Q: The target is a PaaI family thioesterase from Evtepia sp.: MNDNEMMRRVAAGIQNQSFGKLLGLQVEEAEEGRVVISCQKRDDLLQQTGLLHGGVTGALCEAAAGYAGLTVLPEGSSVIGVEYKINFLRAITTDKAYAVAKVIKRGKQLLVMDVEAFNEGSDKVAAKMIFTGTPTQG

The starting nanobody, numbered sequentially like the target, is: QVQLQESGGGLVQPGGSLRLSCIASGRTSSIKRMGWFRQVPGKERTFVSGIFLSNGRTYYVNSVKGRFTISRDRAKNTVYLQMNSLKPEDTAVYYCAARERFPQYPYWGQGTQVTVSS

Computed backbone of the complex, before any changes:
Amino acid sequence: MNDNEMMRRVAAGIQNQSFGKLLGLQVEEAEEGRVVISCQKRDDLLQQTGLLHGGVTGALCEAAAGYAGLTVLPEGSSVIGVEYKINFLRAITTDKAYAVAKVIKRGKQLLVMDVEAFNEGSDKVAAKMIFTGTPTQG
Amino acid sequence: QVQLQESGGGLVQPGGSLRLSCIASGRTSSIKRMGWFRQVPGKERTFVSGIFLSNGRTYYVNSVKGRFTISRDRAKNTVYLQMNSLKPEDTAVYYCAARERFPQYPYWGQGTQVTVSS
């Protein structure tokens, strides 16, 4: 499957999920084992001091992890989250936030993804997540 | 490698317009995104606008939405930034940048000065 085809598959997955649409998630890059998903800041996604709410950063990273898992599974598969841990390292201050998710373990029973969030235009990690999920047949 | 050359900067009165150009040359086939950053002396470069070369999708920082428009001419390997309704706070050195893969921008132009006098 080429990168353009993977992009369309991930984009379609986002459009079929109400929560992804609610957050305004967009696929930026997609390839086997790696996706980049973005979220545009809006006033209703901010915490009380005007920074992007940490829950939104978490949702962005979790979505990116799930779609990265889909890129290494057969069509029709799903990824069910088992657990994740997120550390917030820097504030998200730019108008657009990004999450890069990579599959680091492709087990029959478990997938593990490494996820990093970034401010637009920066290569400094703003949040780090390790996500564990389990593949299911669709 | 990829070389980027900006042009179009200058001195303009508040409310005026400028159009910046960035010509890309060299091994440009791997470039997926181009964009504009700006830098005020003593501060870090900050994102202004970007464009995806595959589908033309554009992005803007909120402070320039409605005033700046990024566009491209594929035939000339050129990206433009049309800057309208310029304000003194838009005064900066503007840099063109290009990226093959998120998150780094490894390719940068030399910068072009934009000065909005008040």

A: Every structure and binding outcome here is predicted from a modelled interface, not measured.

Q: What happens to binding with nanobody mutations Arg101→Glu/Phe102→Met? In CDR3, Arg101 salt-bridges target Glu31 and lies against Arg34. Phe102 contacts target Val36, Tyr98, Val100 and Phe118, with backbone hydrogen bonds to Glu29 and Arg34.

A: Predicted binding gets much weaker, with no reliable placement. Glutamate probably repels Glu31, and methionine may fill the hydrophobic patch less well.

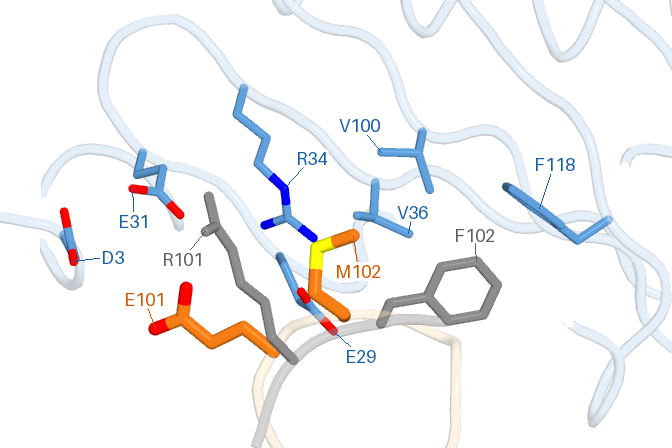
Arg101→Glu/Phe102→Met near target Glu31, Arg34, Val36 and Phe118, with old side chains gray, new ones orange and target residues blue. These views use one predicted model apiece and draw its polar contacts as dashes; the text counts only contacts that most of the models share.

Q: Does Arg33→Ser/Phe52→Tyr raise, lower or preserve binding? Arg33 in CDR1 has no lasting target contact; Phe52 in CDR2 rests on target Glu28.

A: It raises predicted binding and becomes the template. Ser33 stays unengaged, Tyr52 touches both Glu28 and Glu29, and nanobody Arg57 gains a hydrogen bond to target Gln26. A hydroxyl plausibly suits this acidic strand, though either mutation could contribute.

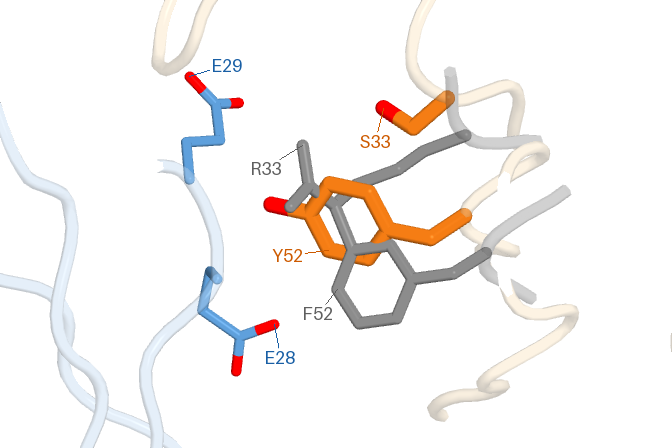
Phe52→Tyr/Arg33→Ser with target Glu28 and Glu29.

Q: What is your verdict on Arg57→Met/Arg101→Gln? Arg57 in CDR2 bonds to target Gln26 and Glu28, near Lys96; Arg101 pairs with Glu31.

A: Strongly unfavourable in the prediction, leaving no dependable pose. Neutral side chains cannot form either salt bridge, which likely matters.

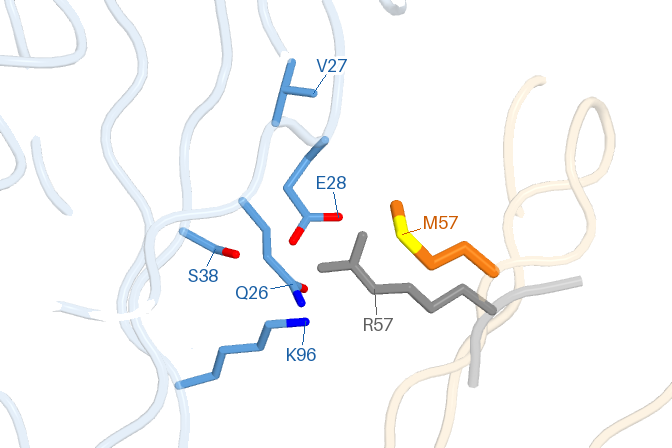
Arg57→Met near target Gln26, Glu28 and Lys96.

Q: What follows from Lys32→Glu/Pro103→Asp? Lys32 in CDR1 salt-bridges target Asp3, and Pro103 in CDR3 leans on Phe118 and Asp123.

A: Expected binding falls sharply, and the docking is uncertain. Both mutations bring negative charge toward target aspartates, so repulsion is plausible.

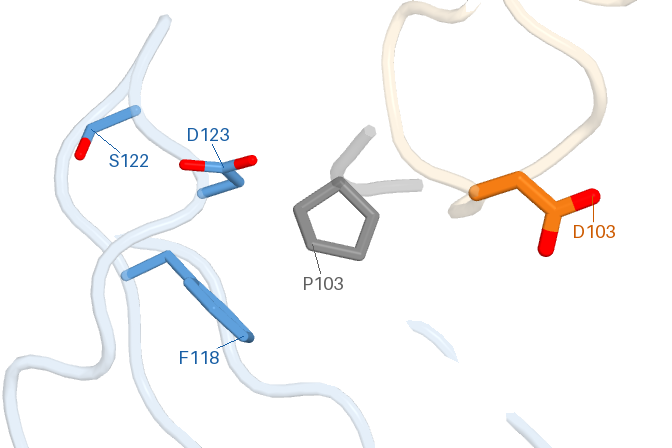
Pro103→Asp, laid onto the template's pose, near target Phe118 and Asp123.

Q: Which way does Tyr59→Lys/Phe102→Leu move binding? Tyr59 in CDR2 currently touches target Glu120, and Phe102 covers the hydrophobic patch.

A: It lowers predicted binding greatly, with no convincing complex. Leucine may cover too little of the patch, and lysine could be repelled by nearby target Lys96.

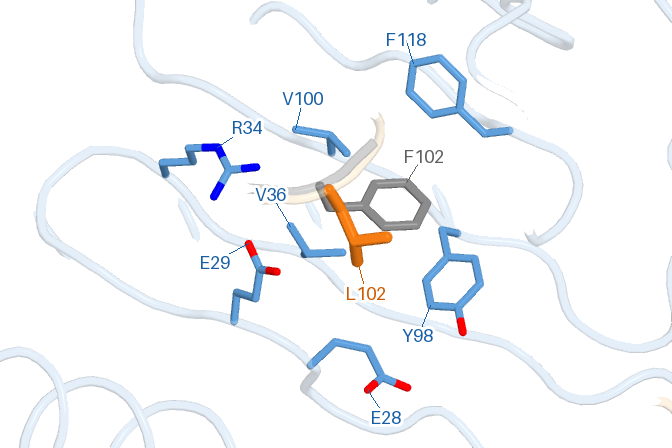
Phe102→Leu near target Val36, Tyr98, Val100 and Phe118.

Q: How would you judge Arg57→Lys/Pro103→Val? Arg57 engages target Gln26 and Glu28; Pro103 meets Phe118 and Asp123.

A: Unfavourable; modelled binding goes down. Val103 keeps proline's contacts and Lys57 still hydrogen-bonds Gln26, but the bridges to Glu28 and from nanobody Lys32 to target Asp3 disappear. Losing proline's rigidity may unsettle the fit.

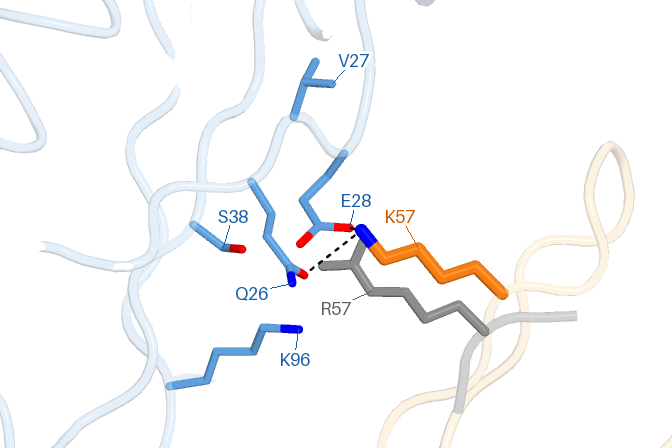
Arg57→Lys near target Gln26, Glu28 and Lys96.

Q: What happens with Tyr59→Val/Arg101→Tyr/Phe102→Trp? The old residues contact target Glu120, Glu31 and the hydrophobic patch, respectively.

A: Predicted binding gets far weaker, without a settled pose. Tyrosine gives up the charge facing Glu31, and tryptophan may be too bulky.

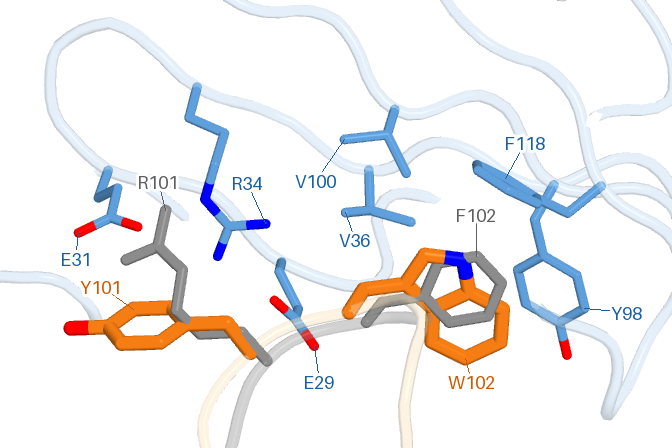
Arg101→Tyr/Phe102→Trp near target Glu31, Arg34, Tyr98 and Phe118.

Q: Does Tyr52→Thr/Tyr59→Phe raise, lower or preserve binding? Tyr52 lies over target Glu28 and Glu29, and Tyr59 against Glu120.

A: It lowers it in the model. Thr52 has no persistent contact, Phe59 touches target Lys96 instead, and framework Asn62 loses packing against target Asp95. Threonine is probably too short to reach the glutamates.

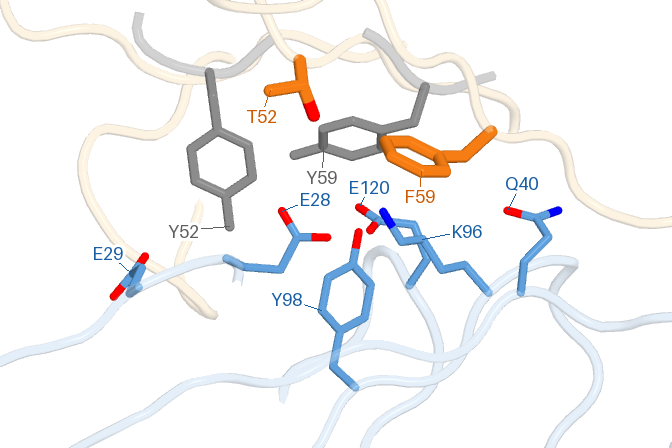
Tyr52→Thr/Tyr59→Phe near target Glu28, Glu29, Lys96 and Glu120.

Q: Your verdict on Tyr52→Trp/Pro103→Leu? Tyr52 touches those same glutamates, while Pro103 sits against target Phe118 and Asp123.

A: Very unfavourable for predicted binding; no trustworthy arrangement emerges. Both replacements are larger and may crowd the interface.

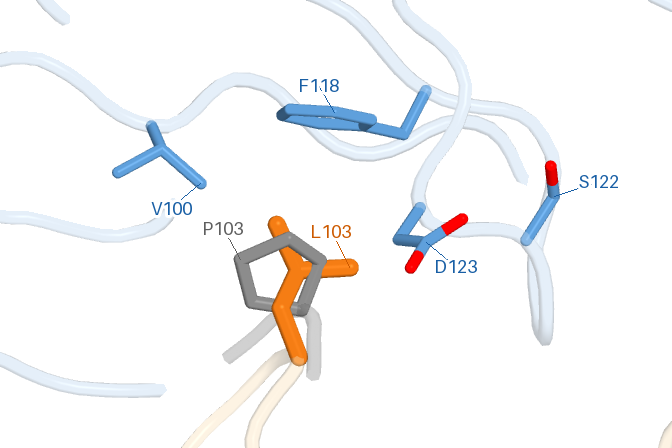
Pro103→Leu near target Val100, Phe118 and Asp123.

Q: What happens with Met34→Val/Arg57→Lys/Arg101→Lys? Met34 in CDR1 makes no regular target contact; the arginines bridge to target Glu28 and Glu31, each near a positive residue.

A: Predicted binding improves greatly, making this the template. Val34 remains unengaged. The lysines keep both bridges and the Gln26 hydrogen bond, and position 57 no longer sits close to target Lys96. That may ease repulsion, but Lys57 also appeared in a weaker candidate, so credit belongs to the combination. The Lys32 bridge to target Asp3 and Tyr52's packing against Glu28 are lost.

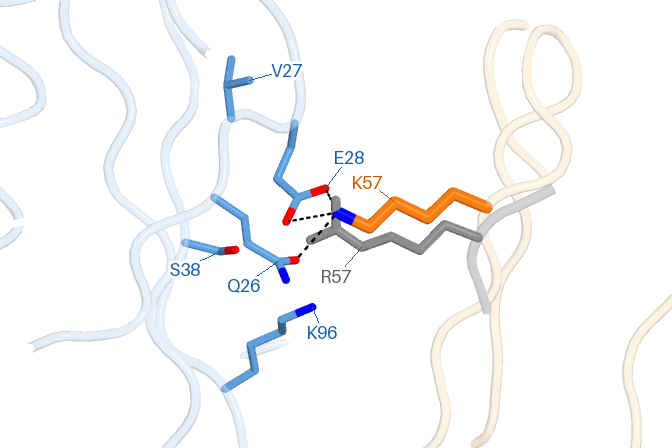
Arg57→Lys beside target Gln26, Glu28 and Lys96.

Q: Which way does Lys32→His/Tyr52→Lys move binding? Lys32 now salt-bridges target Glu29, near Arg34, and Tyr52 hydrogen-bonds Glu29.

A: It roughly preserves predicted binding, so the template stays. His32 only touches Glu29, while Lys52 salt-bridges Glu28 and hydrogen-bonds its backbone. The new bridge may offset the lost one.

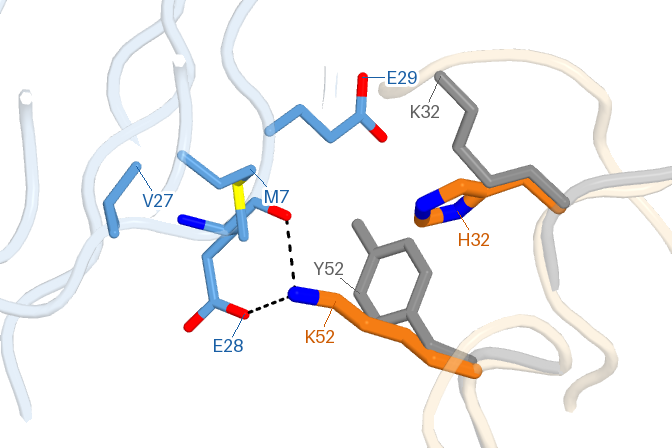
Lys32→His/Tyr52→Lys near target Glu28 and Glu29.

Q: How would you rate Tyr59→Phe/Phe102→Trp/Gln104→His? Tyr59 now hydrogen-bonds target Glu28, Phe102 occupies its patch, and Gln104 in CDR3 touches Asp123.

A: Strongly unfavourable; modelled binding drops and the pose is unresolved. Tryptophan crowding is again a suspect, though the other mutations are not separated from it.

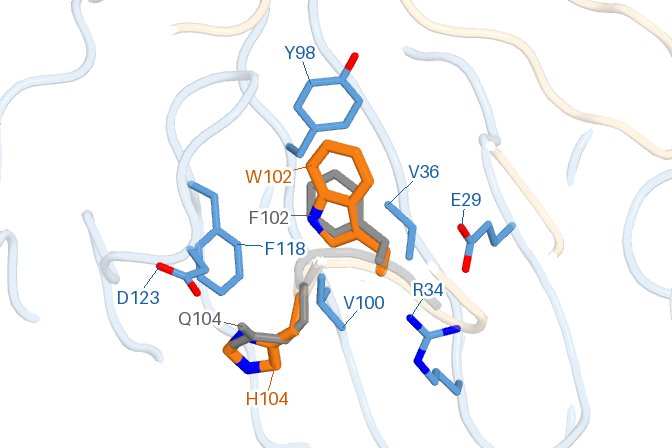
Phe102→Trp/Gln104→His near target Val36, Tyr98, Phe118 and Asp123.

Q: What comes of Lys101→Tyr/Pro103→Gly? Lys101 pairs with target Glu31 beside Arg34; Pro103 contacts Phe118 and Asp123.

A: Expected binding gets much weaker, with no credible docking. The salt bridge cannot form, and glycine probably loosens the loop.

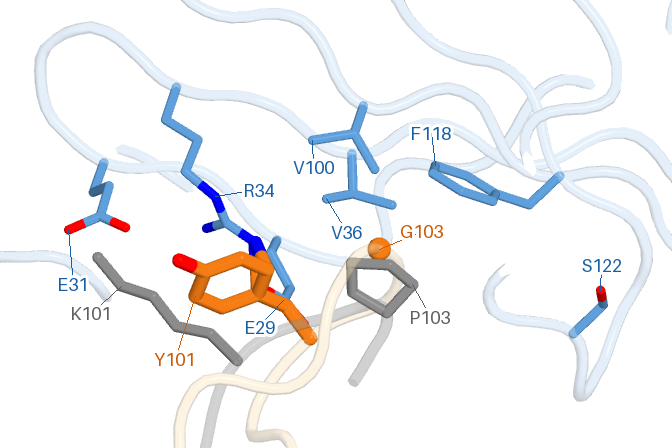
Lys101→Tyr/Pro103→Gly near target Glu31, Arg34 and Phe118.

Q: Does Tyr52→Trp/Lys101→Arg raise, lower or preserve binding? Tyr52 hydrogen-bonds target Glu29, and Lys101 bridges to Glu31.

A: It lowers predicted binding substantially. Trp52 touches Glu28 and Glu29 without the hydrogen bond, Arg101 keeps lysine's contacts, and nanobody Tyr59 shifts its packing from target Glu28 to Lys96. These modest changes hardly explain so large a drop.

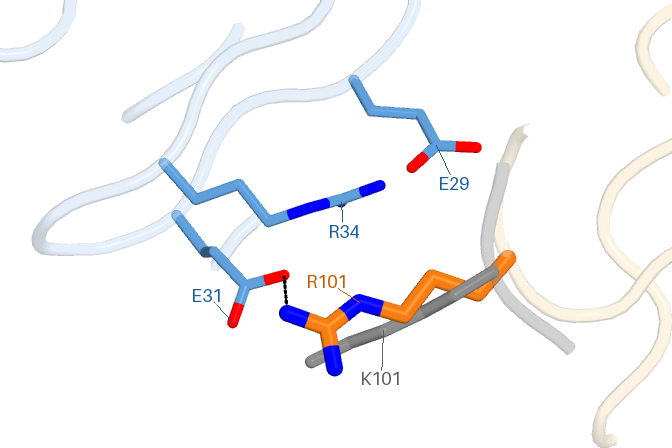
Lys101→Arg near target Glu29, Glu31 and Arg34.

Q: What verdict does Tyr52→Asn/Lys57→Arg get? Tyr52 bonds to target Glu29, and Lys57 to Gln26 and Glu28.

A: Very unfavourable in the prediction. Asn52 hydrogen-bonds Glu28 but leaves Glu29; Arg57 keeps Gln26 but not the Glu28 bridge; nanobody Tyr59 gains contact with target Lys96. A poorer hold on the two glutamates is the likely cost.

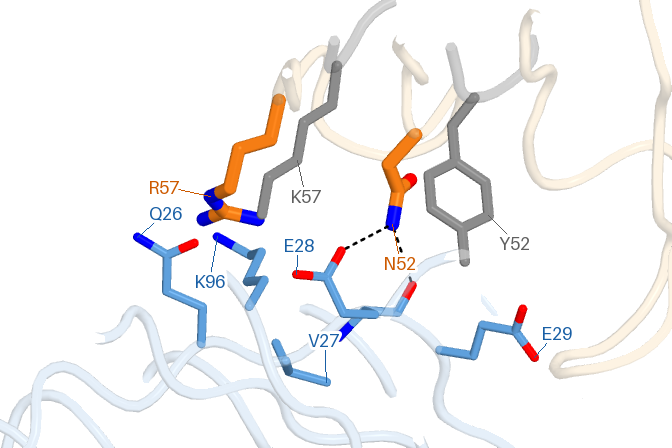
Tyr52→Asn/Lys57→Arg near target Gln26, Glu28 and Glu29.

Q: What happens with Tyr52→Lys/Phe102→Tyr/Gln104→Asn? The old residues meet target Glu29, the hydrophobic patch and Asp123, respectively.

A: Predicted binding gets weaker, and the pose moves. Tyr102 keeps its backbone bonds and Tyr98 contact but trades Val36, Val100 and Phe118 for the two glutamates. Asn104 still touches Asp123. Lys52 bridges to Glu28 and nanobody Arg99 to target Glu120, while Lys57 loses both its bonds. Since Lys52 was tolerated earlier, the added hydroxyl may be ill suited to the patch.

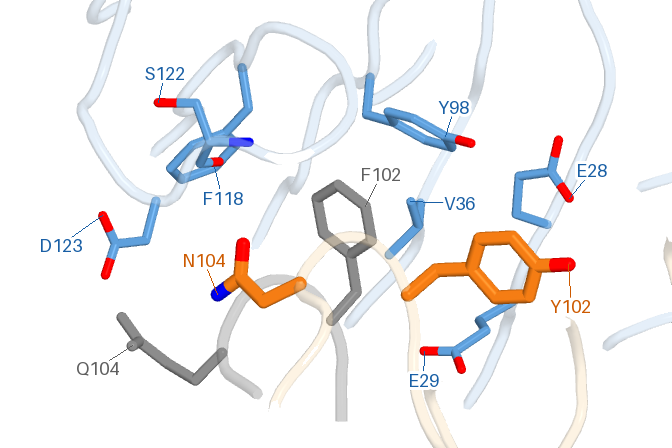
Phe102→Tyr/Gln104→Asn near target Glu29, Tyr98, Phe118 and Asp123.

Q: Which way does Ser33→Phe/Tyr59→Leu move binding? Ser33 has no stable target contact; Tyr59 lies against target Glu28 and hydrogen-bonds it.

A: It raises predicted binding and becomes the template. Phe33 stays unengaged, and Leu59 only grazes Glu28, Lys96 and Tyr98. Nanobody Tyr52 regains contact with Glu28, and Arg99 salt-bridges target Glu29. The effect seems indirect, perhaps letting neighbours settle better.

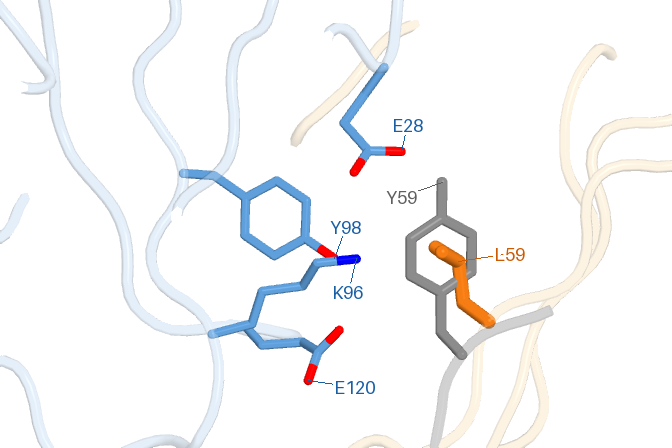
Tyr59→Leu near target Glu28, Lys96, Tyr98 and Glu120.

Q: Which design is best overall?

A: That last candidate, with a confidently modelled interface and predicted binding far above the start. It carries Arg33→Phe/Met34→Val/Phe52→Tyr/Arg57→Lys/Tyr59→Leu/Arg101→Lys: QVQLQESGGGLVQPGGSLRLSCIASGRTSSIKFVGWFRQVPGKERTFVSGIYLSNGKTLYVNSVKGRFTISRDRAKNTVYLQMNSLKPEDTAVYYCAAREKFPQYPYWGQGTQVTVSS

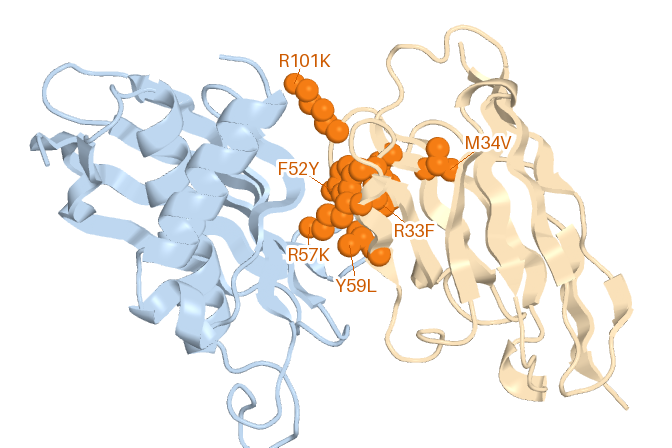
The final complex, target pale blue and nanobody pale orange, with side chains differing from the start as orange spheres.

Q: What does this target want from a binder?

A: The predictions favour phenylalanine at nanobody position 102, against target Val36, Tyr98, Val100 and Phe118, with Pro103 beside it. Around that core they favour positive partners for the target's glutamates: Lys57 for Glu28, Arg99 for Glu29 and Lys101 for Glu31. Position 52 suits a long hydrogen-bond donor, tyrosine or possibly lysine, and 59 need not be aromatic. Framework Phe37, Phe47, Glu44 and Asn62 add contacts with target Gly121, Glu120, Lys124 and Asp95, though they were never varied.

The predictions argue against replacing Phe102 or Pro103, removing the positive charge at 101, placing acids opposite acids, or putting short residues or tryptophan at 52. Every candidate combined mutations, so these single-position preferences remain inferences.